# An antibody Fv against a DUF2442 protein

The target is a bacterial protein containing a DUF2442 domain.

Target sequence: MEQLLDVITVTTHTNYTLELVFENGERRIFDMKPFFDKKPFTKLFNSPLFFKASVQYGTVVWPGNLDIAPETLWRRSVPA

The binder is an antibody Fv with heavy and light chains.

Starting sequences: VH: QITLKESGPTLVKPTQTLTLTCTFSGFSLSFKGEEVSWIRQPPGKALEWLASILGETFYEYNPSLKSRLTVTKDTSKNQVVLTMTNMDPVDTATYYCARPHPPGFAYWGQGTLVTVSS VL: DIQMTQSPSSLSTSVGDRVTITCRASQDIFSLLAWYQQKPGKAPKLLIYDASKRASGVASRFSGSGSGTDFTFTISSLQPEDVATYFCQQQMGLQITFGQGTKLEIK

The target site includes an aromatic patch at F35 and F41, an aromatic residue at Y57, a loop from N65 to A69, and a helix carrying E71, R75 and R76. Numbering is sequential along each chain, and binder residues are marked heavy or light. All structures and outcomes here are computed, not measured. Each candidate is made from the parent, the best design so far.

## Charged contacts across the site

Problem: What comes of R to S at heavy position 99, G to L at heavy position 104 and D to Y at light position 50?

Solution: The modelled interaction gets much weaker, and the parent stays. Heavy R99 and light D50 form salt bridges with target E71 and R28, respectively, while heavy G104 grazes target R75. Removing both charges may matter, but the candidate cannot be placed reliably and no change is isolated.

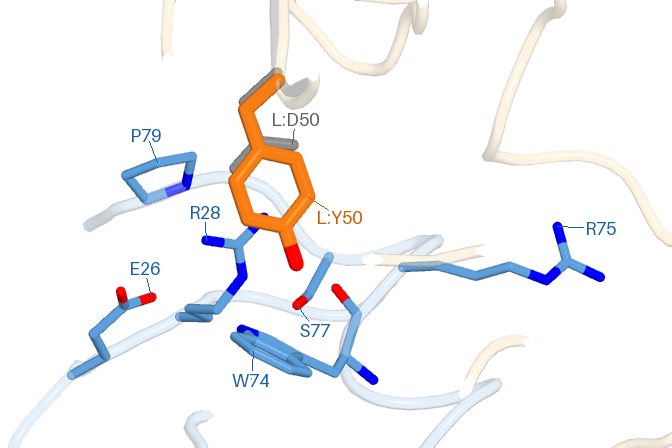
D to Y at light position 50 is overlaid on the parent's pose, with the old side chain gray, the new one orange and target residues including R28 and W74 blue. In every panel, a dashed line is a polar contact in that particular model; the text counts only contacts that most of the models share.

Problem: How does the parent respond to E to S at heavy position 35, G to S at heavy position 55 and E to T at heavy position 56?

Solution: The predicted effect is strongly negative. In the parent, heavy E35 hydrogen-bonds to target E71 and T72 and pairs with target R75. Heavy G55 skims the target loop, where the backbone of heavy E56 bonds to D67. The candidate's pose is uncertain, and any of the changes could be responsible.

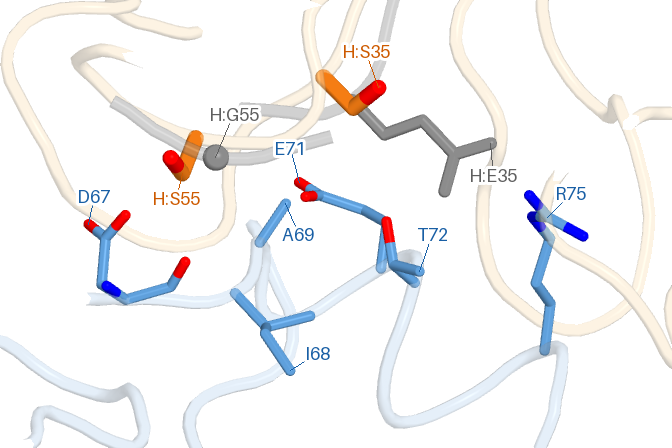
E to S at heavy position 35 and G to S at heavy position 55 are overlaid on the parent's pose near target D67, E71 and R75.

Problem: What does K to P at heavy position 32 do?

Solution: It makes the modelled interaction far weaker. Heavy K32 forms a salt bridge with target D6, rests against target Y57 and hydrogen-bonds to its backbone. Proline has neither a charge nor a hydrogen-bond donor, which may be costly in this parent. No dependable pose emerges.

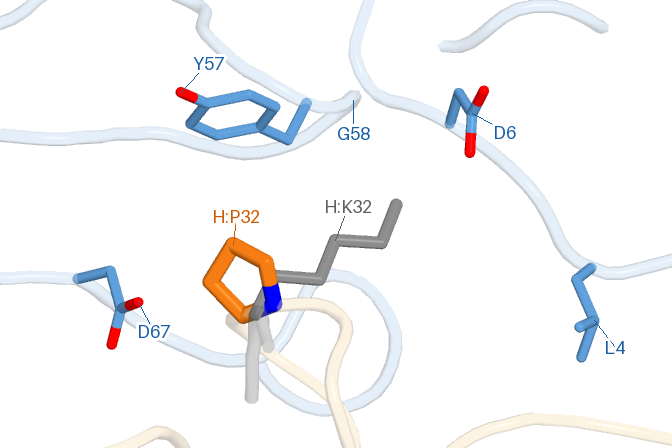
K to P at heavy position 32 appears with target D6, Y57 and D67.

Problem: What about D to L at light position 50?

Solution: A large negative effect is predicted, with no settled pose. Leucine cannot replace the salt bridge from light D50 to target R28. Both candidates lacking this aspartate fare poorly, suggesting that its charge helps hold the starting arrangement.

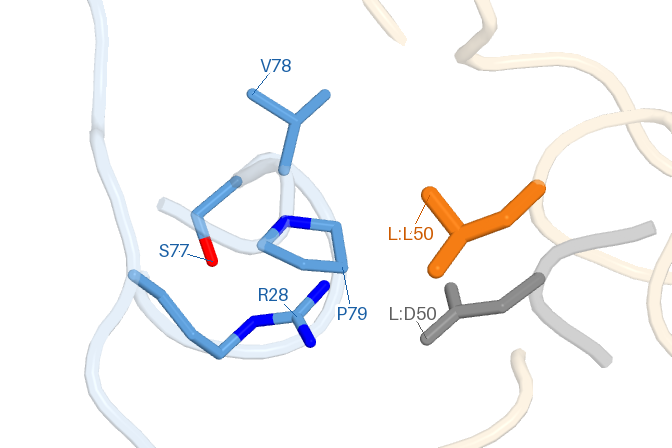
D to L at light position 50 is shown with target R28, S77 and V78.

## Along the target loop and helix

Problem: What follows from L to I at heavy position 54?

Solution: The modelled interaction weakens sharply. Heavy L54 makes a backbone-to-backbone hydrogen bond with target A69. Isoleucine branches closer to the main chain and might disturb that geometry, though there is no reliable pose to confirm it.

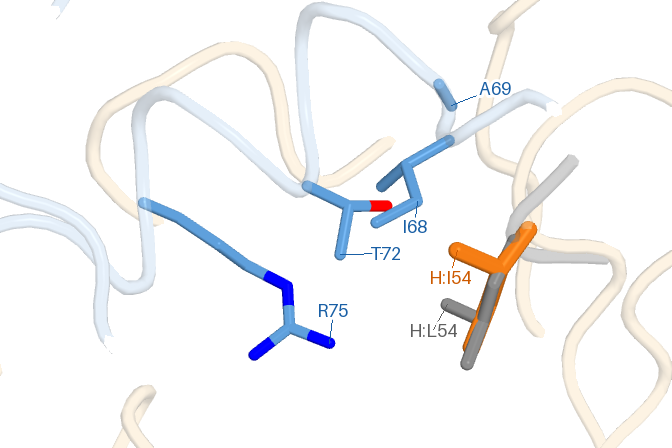
L to I at heavy position 54 is overlaid on the parent's pose beside target I68, A69 and T72.

Problem: How does L to F at light position 32 fare?

Solution: Its predicted effect is heavily negative. Light L32 lies against target R76, S77 and V78. A larger, rigid ring may fit this surface poorly, but the candidate's contacts are unresolved.

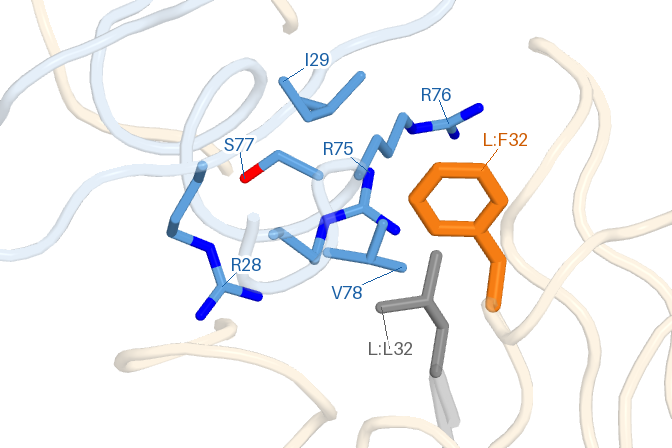
L to F at light position 32 appears with target R76, S77 and V78.

Problem: What happens with R to E at heavy position 99?

Solution: The modelled interaction becomes much weaker, and the pose uncertain. Heavy R99 lies against target E71 and forms a salt bridge with it. Glutamate would put two negative charges together, plausibly turning attraction into repulsion.

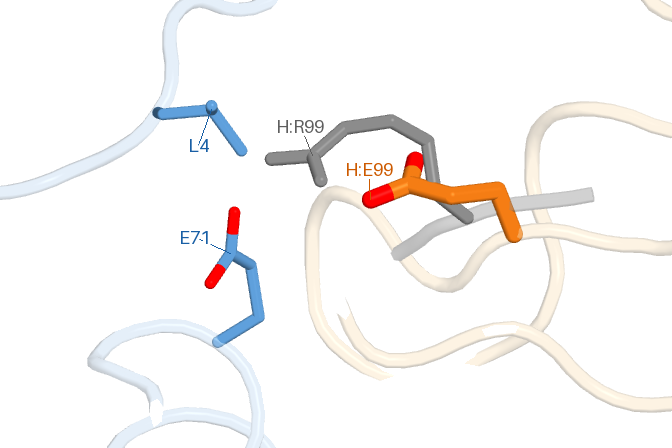
R to E at heavy position 99 is shown with target L4 and E71.

Problem: What results from L to Y at heavy position 54, F to S at heavy position 58 and E to V at heavy position 60?

Solution: The predicted effect is strongly negative. Besides the backbone bond from heavy L54 to target A69, the parent has heavy F58 nestled against target F35, K38, P40 and F41, and heavy E60 paired with target K38. Serine removes the ring and valine the charge. Either could hurt, as could the tyrosine, but no trustworthy pose distinguishes them.

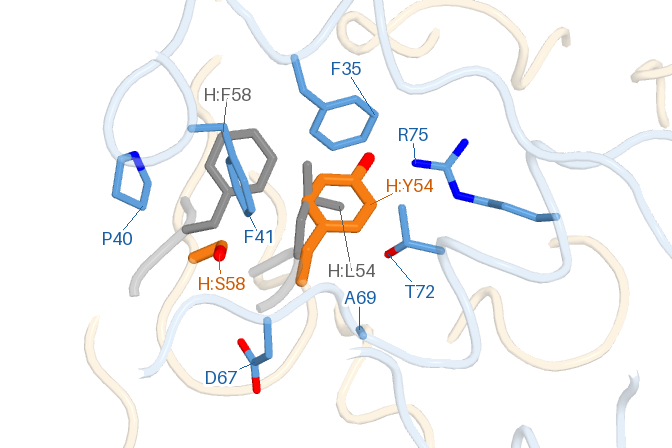
F to S at heavy position 58 and L to Y at heavy position 54 are overlaid on the parent's pose near target F35, F41 and A69.

Problem: What do K to P at heavy position 32, E to R at heavy position 56 and M to W at light position 92 do together?

Solution: The modelled interaction gets stronger, and this candidate becomes the parent. Heavy P32 gives up lysine's polar bonds and sits against target Y57 and D67. Heavy R56 keeps the backbone bond to target D67, adds a salt bridge to it, and both touches and hydrogen-bonds to target N65. Light W92 preserves a backbone bond to target R76, while heavy E34 comes near the like-charged target E71.

Since the proline alone fares badly, its companions appear to compensate. Arginine facing an acidic residue is a plausible reason, though it is not tested separately.

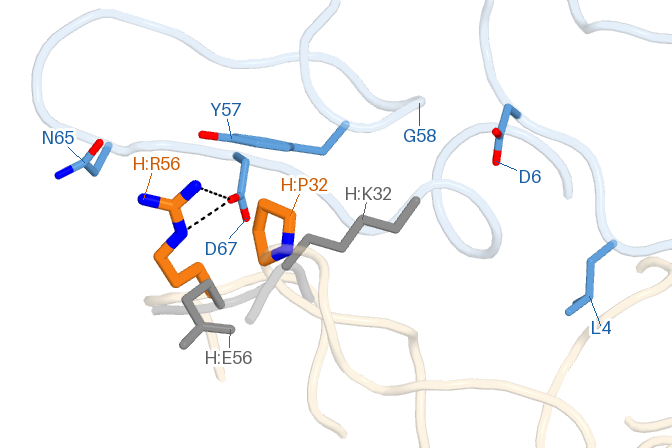
K to P at heavy position 32 and E to R at heavy position 56 appear with target Y57, N65 and D67.

Problem: What does E to S at heavy position 35 do in this parent?

Solution: The predicted effect is positive, and the change is carried forward. Glutamate's bonds to target E71, T72 and R75 give way to a faint contact between serine and target A69, and the pose shifts. Heavy P32 reaches target V61, the backbone of heavy G33 bonds to target D67, and heavy R56 settles against that same aspartate. Heavy E34 no longer crowds target E71 with like charge.

These gains apparently outweigh the losses, which include the salt bridge from heavy R99 to target E71 and the packing of heavy E60 against target K38. The smaller side chain may let the binder sit better along the loop.

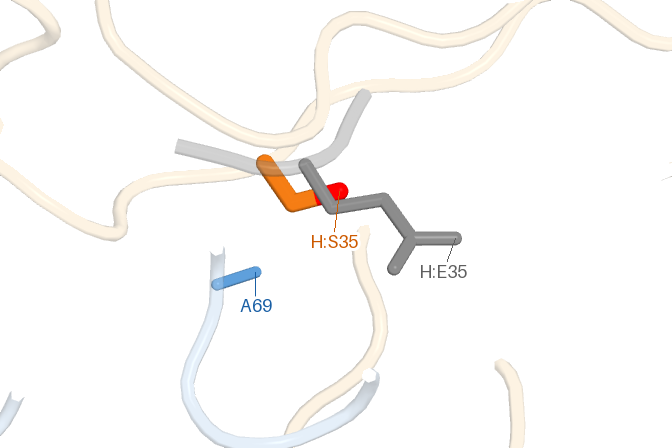
E to S at heavy position 35 is shown near target A69, with the old binder overlaid on the new pose.

## The heavy loops and the light-chain flank

Problem: What comes of G to T at heavy position 33, Q to W at light position 91 and L to Q at light position 94?

Solution: A much weaker modelled interaction results. Heavy T33 meets target Y57 and P70 but loses glycine's backbone bond to target D67. Heavy R56 and T57 lose hydrogen bonds to target N65, and heavy P32 leaves target V61. Light W91 keeps its backbone bond to target R75 and adds packing, whereas light Q94 gives up leucine's fit against target F35 and K38.

New contacts from heavy E60 to target R76 and heavy H101 to target E2 seem unable to offset the looser hold on the loop and aromatic patch.

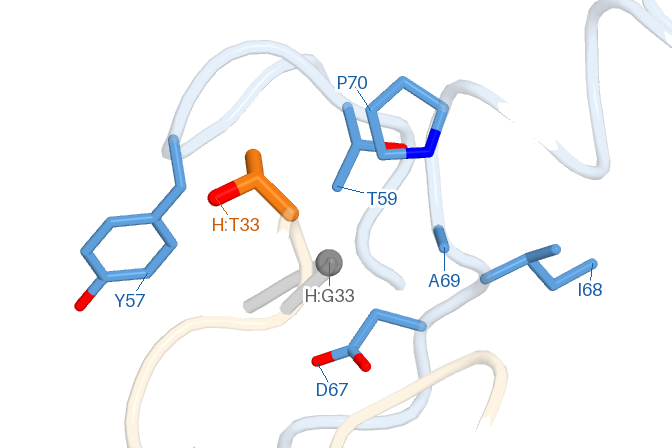
G to T at heavy position 33 appears with target Y57, D67 and P70.

Problem: How does S to T at light position 56 fare?

Solution: The predicted effect is about neutral, so the parent stays. Serine has no consistent target contact, and threonine only brushes target E2, which fits a peripheral position.

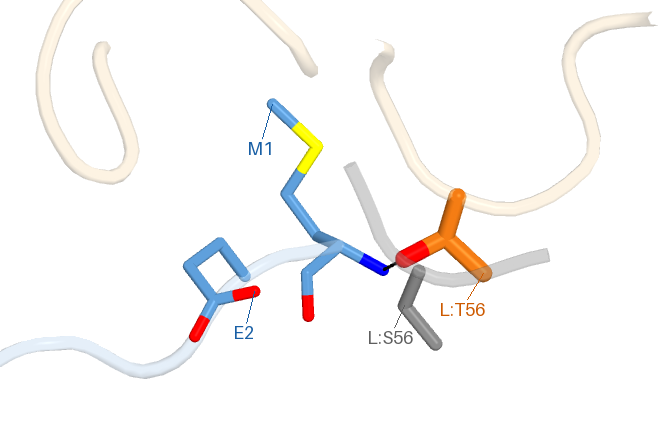
S to T at light position 56 is shown with target M1 and E2.

Problem: What follows from G to Q at heavy position 33, P to Y at heavy position 103 and Y to T at light position 49?

Solution: The modelled interaction gets far weaker. Heavy Q33 trades the backbone bond to target D67 for contact with target Y57 and P70, and heavy P32 again loses target V61. Heavy Y103 meets target L5 more fully than proline does, heavy H101 gains target E2 and Q3, and light T49 loses tyrosine's glancing contact with target E2. The repeated pattern suggests that a side chain at heavy position 33 disrupts the fit, though neither candidate isolates it.

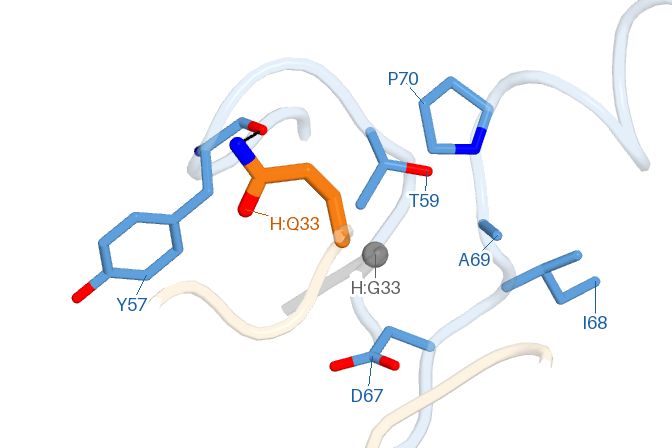
G to Q at heavy position 33 appears with target Y57, D67 and P70.

Problem: What about E to W at heavy position 60, Q to N at light position 91 and G to Q at light position 93?

Solution: A strongly negative effect is predicted. Heavy E60 pairs with target K38, and the backbones of light Q91 and G93 bond to target R75. Tryptophan removes the charge, and replacing glycine may strain the light loop, but without a credible pose the cause remains open.

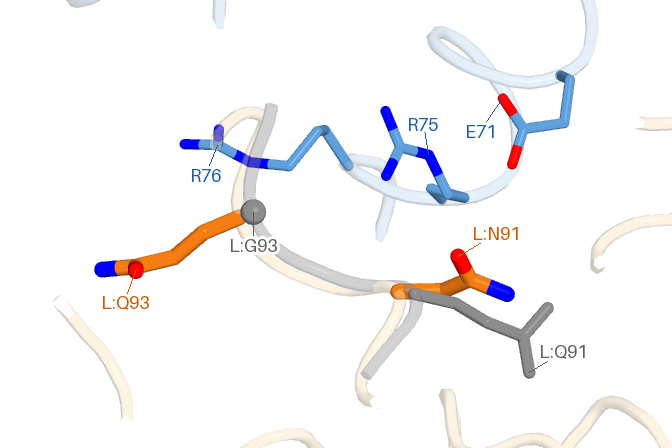
Q to N at light position 91 and G to Q at light position 93 are shown with target E71, R75 and R76.

Problem: What happens with G to K at heavy position 55, F to L at heavy position 58 and Q to W at light position 91?

Solution: The modelled interaction weakens greatly, leaving no clear pose. In the parent, heavy G55 skims target D67, heavy F58 contacts the aromatic patch and target I68, and light Q91 bonds to target R75. Lysine may crowd the loop, or leucine may cover the patch less well, but the changes cannot be separated.

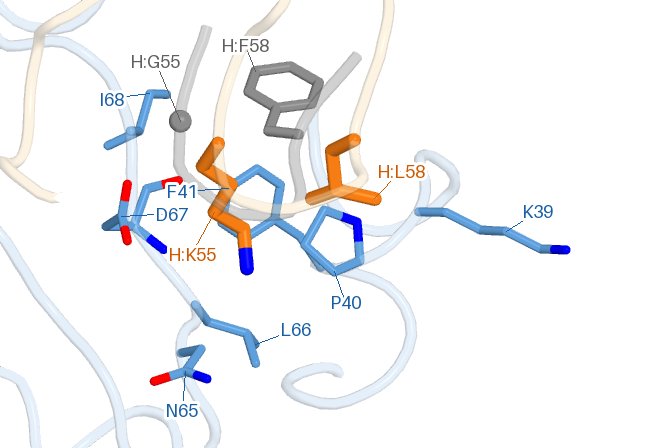
F to L at heavy position 58 and G to K at heavy position 55 are overlaid on the parent's pose near target P40, F41 and D67.

Problem: What does E to V at heavy position 34 do?

Solution: The modelled interaction gets stronger, making this candidate the parent. Neither residue contacts the target steadily, so the contacts do not explain the gain. Removing a negative charge near an acidic part of the target is one possible reason.

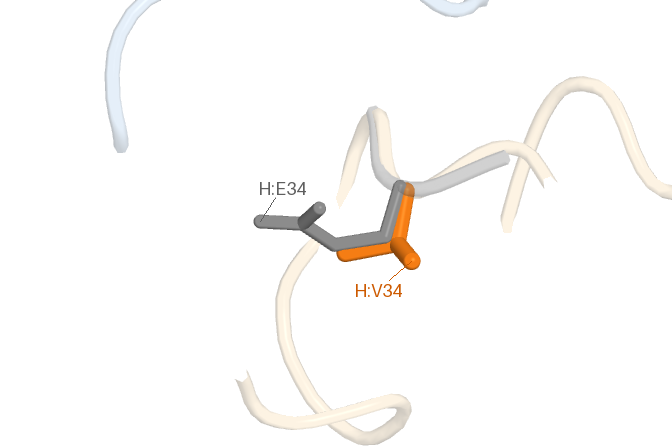
E to V at heavy position 34 is shown with no target residue close enough to draw.

Problem: How does the parent respond to G to Y at heavy position 55?

Solution: The predicted effect is strongly negative, and the binder cannot be placed with confidence. Heavy G55 only grazes target D67, yet every candidate replacing it fares badly. This single change suggests that glycine's small size or backbone freedom matters.

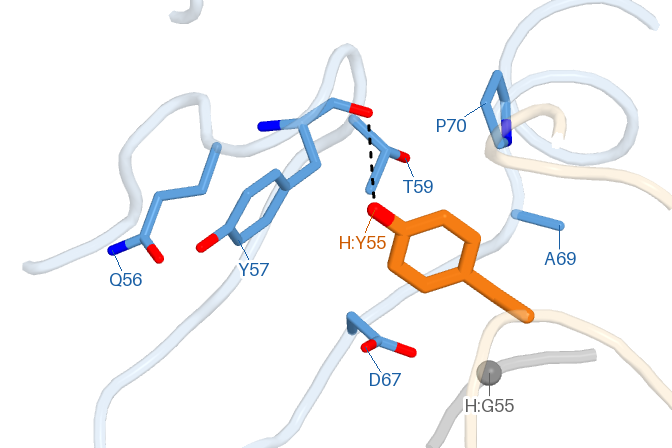
G to Y at heavy position 55 appears with target Y57, D67 and A69.

## The whole interface

The best design carries K to P at heavy position 32, E to V at heavy position 34, E to S at heavy position 35, E to R at heavy position 56 and M to W at light position 92. Its modelled interaction is far stronger than the starting design's, and its interface is confidently predicted.

Final sequences: VH: QITLKESGPTLVKPTQTLTLTCTFSGFSLSFPGVSVSWIRQPPGKALEWLASILGRTFYEYNPSLKSRLTVTKDTSKNQVVLTMTNMDPVDTATYYCARPHPPGFAYWGQGTLVTVSS VL: DIQMTQSPSSLSTSVGDRVTITCRASQDIFSLLAWYQQKPGKAPKLLIYDASKRASGVASRFSGSGSGTDFTFTISSLQPEDVATYFCQQQWGLQITFGQGTKLEIK

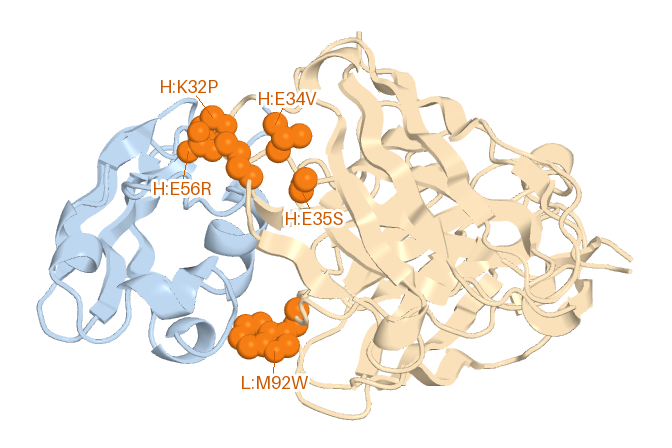
The final complex shows the target in pale blue, the binder in pale orange and the changed side chains as orange spheres.

The predictions favor a close fit along the target loop: backbone bonds from heavy G33 and L54 to target D67 and A69, a positive heavy R56 facing target D67 and N65, and heavy T57 bonding to target N65. They favor nonpolar packing on either side, with heavy F31 and P32 against target Y57, and heavy F58 and light L94 around target F35. An acidic heavy E60 complements target K38.

At the helix, the favored design has a small heavy S35, which ends up hydrogen-bonding to target E71, next to an uncharged heavy V34. Light L32, Q91 and W92 meet target R75 and R76.

The predictions disfavor replacing heavy G55 and probably heavy G33. In the starting pose, they also disfavor isoleucine at heavy position 54, phenylalanine at light position 32, an acid at heavy position 99 and loss of the acid at light position 50. Proline at heavy position 32 is favored only alongside other changes.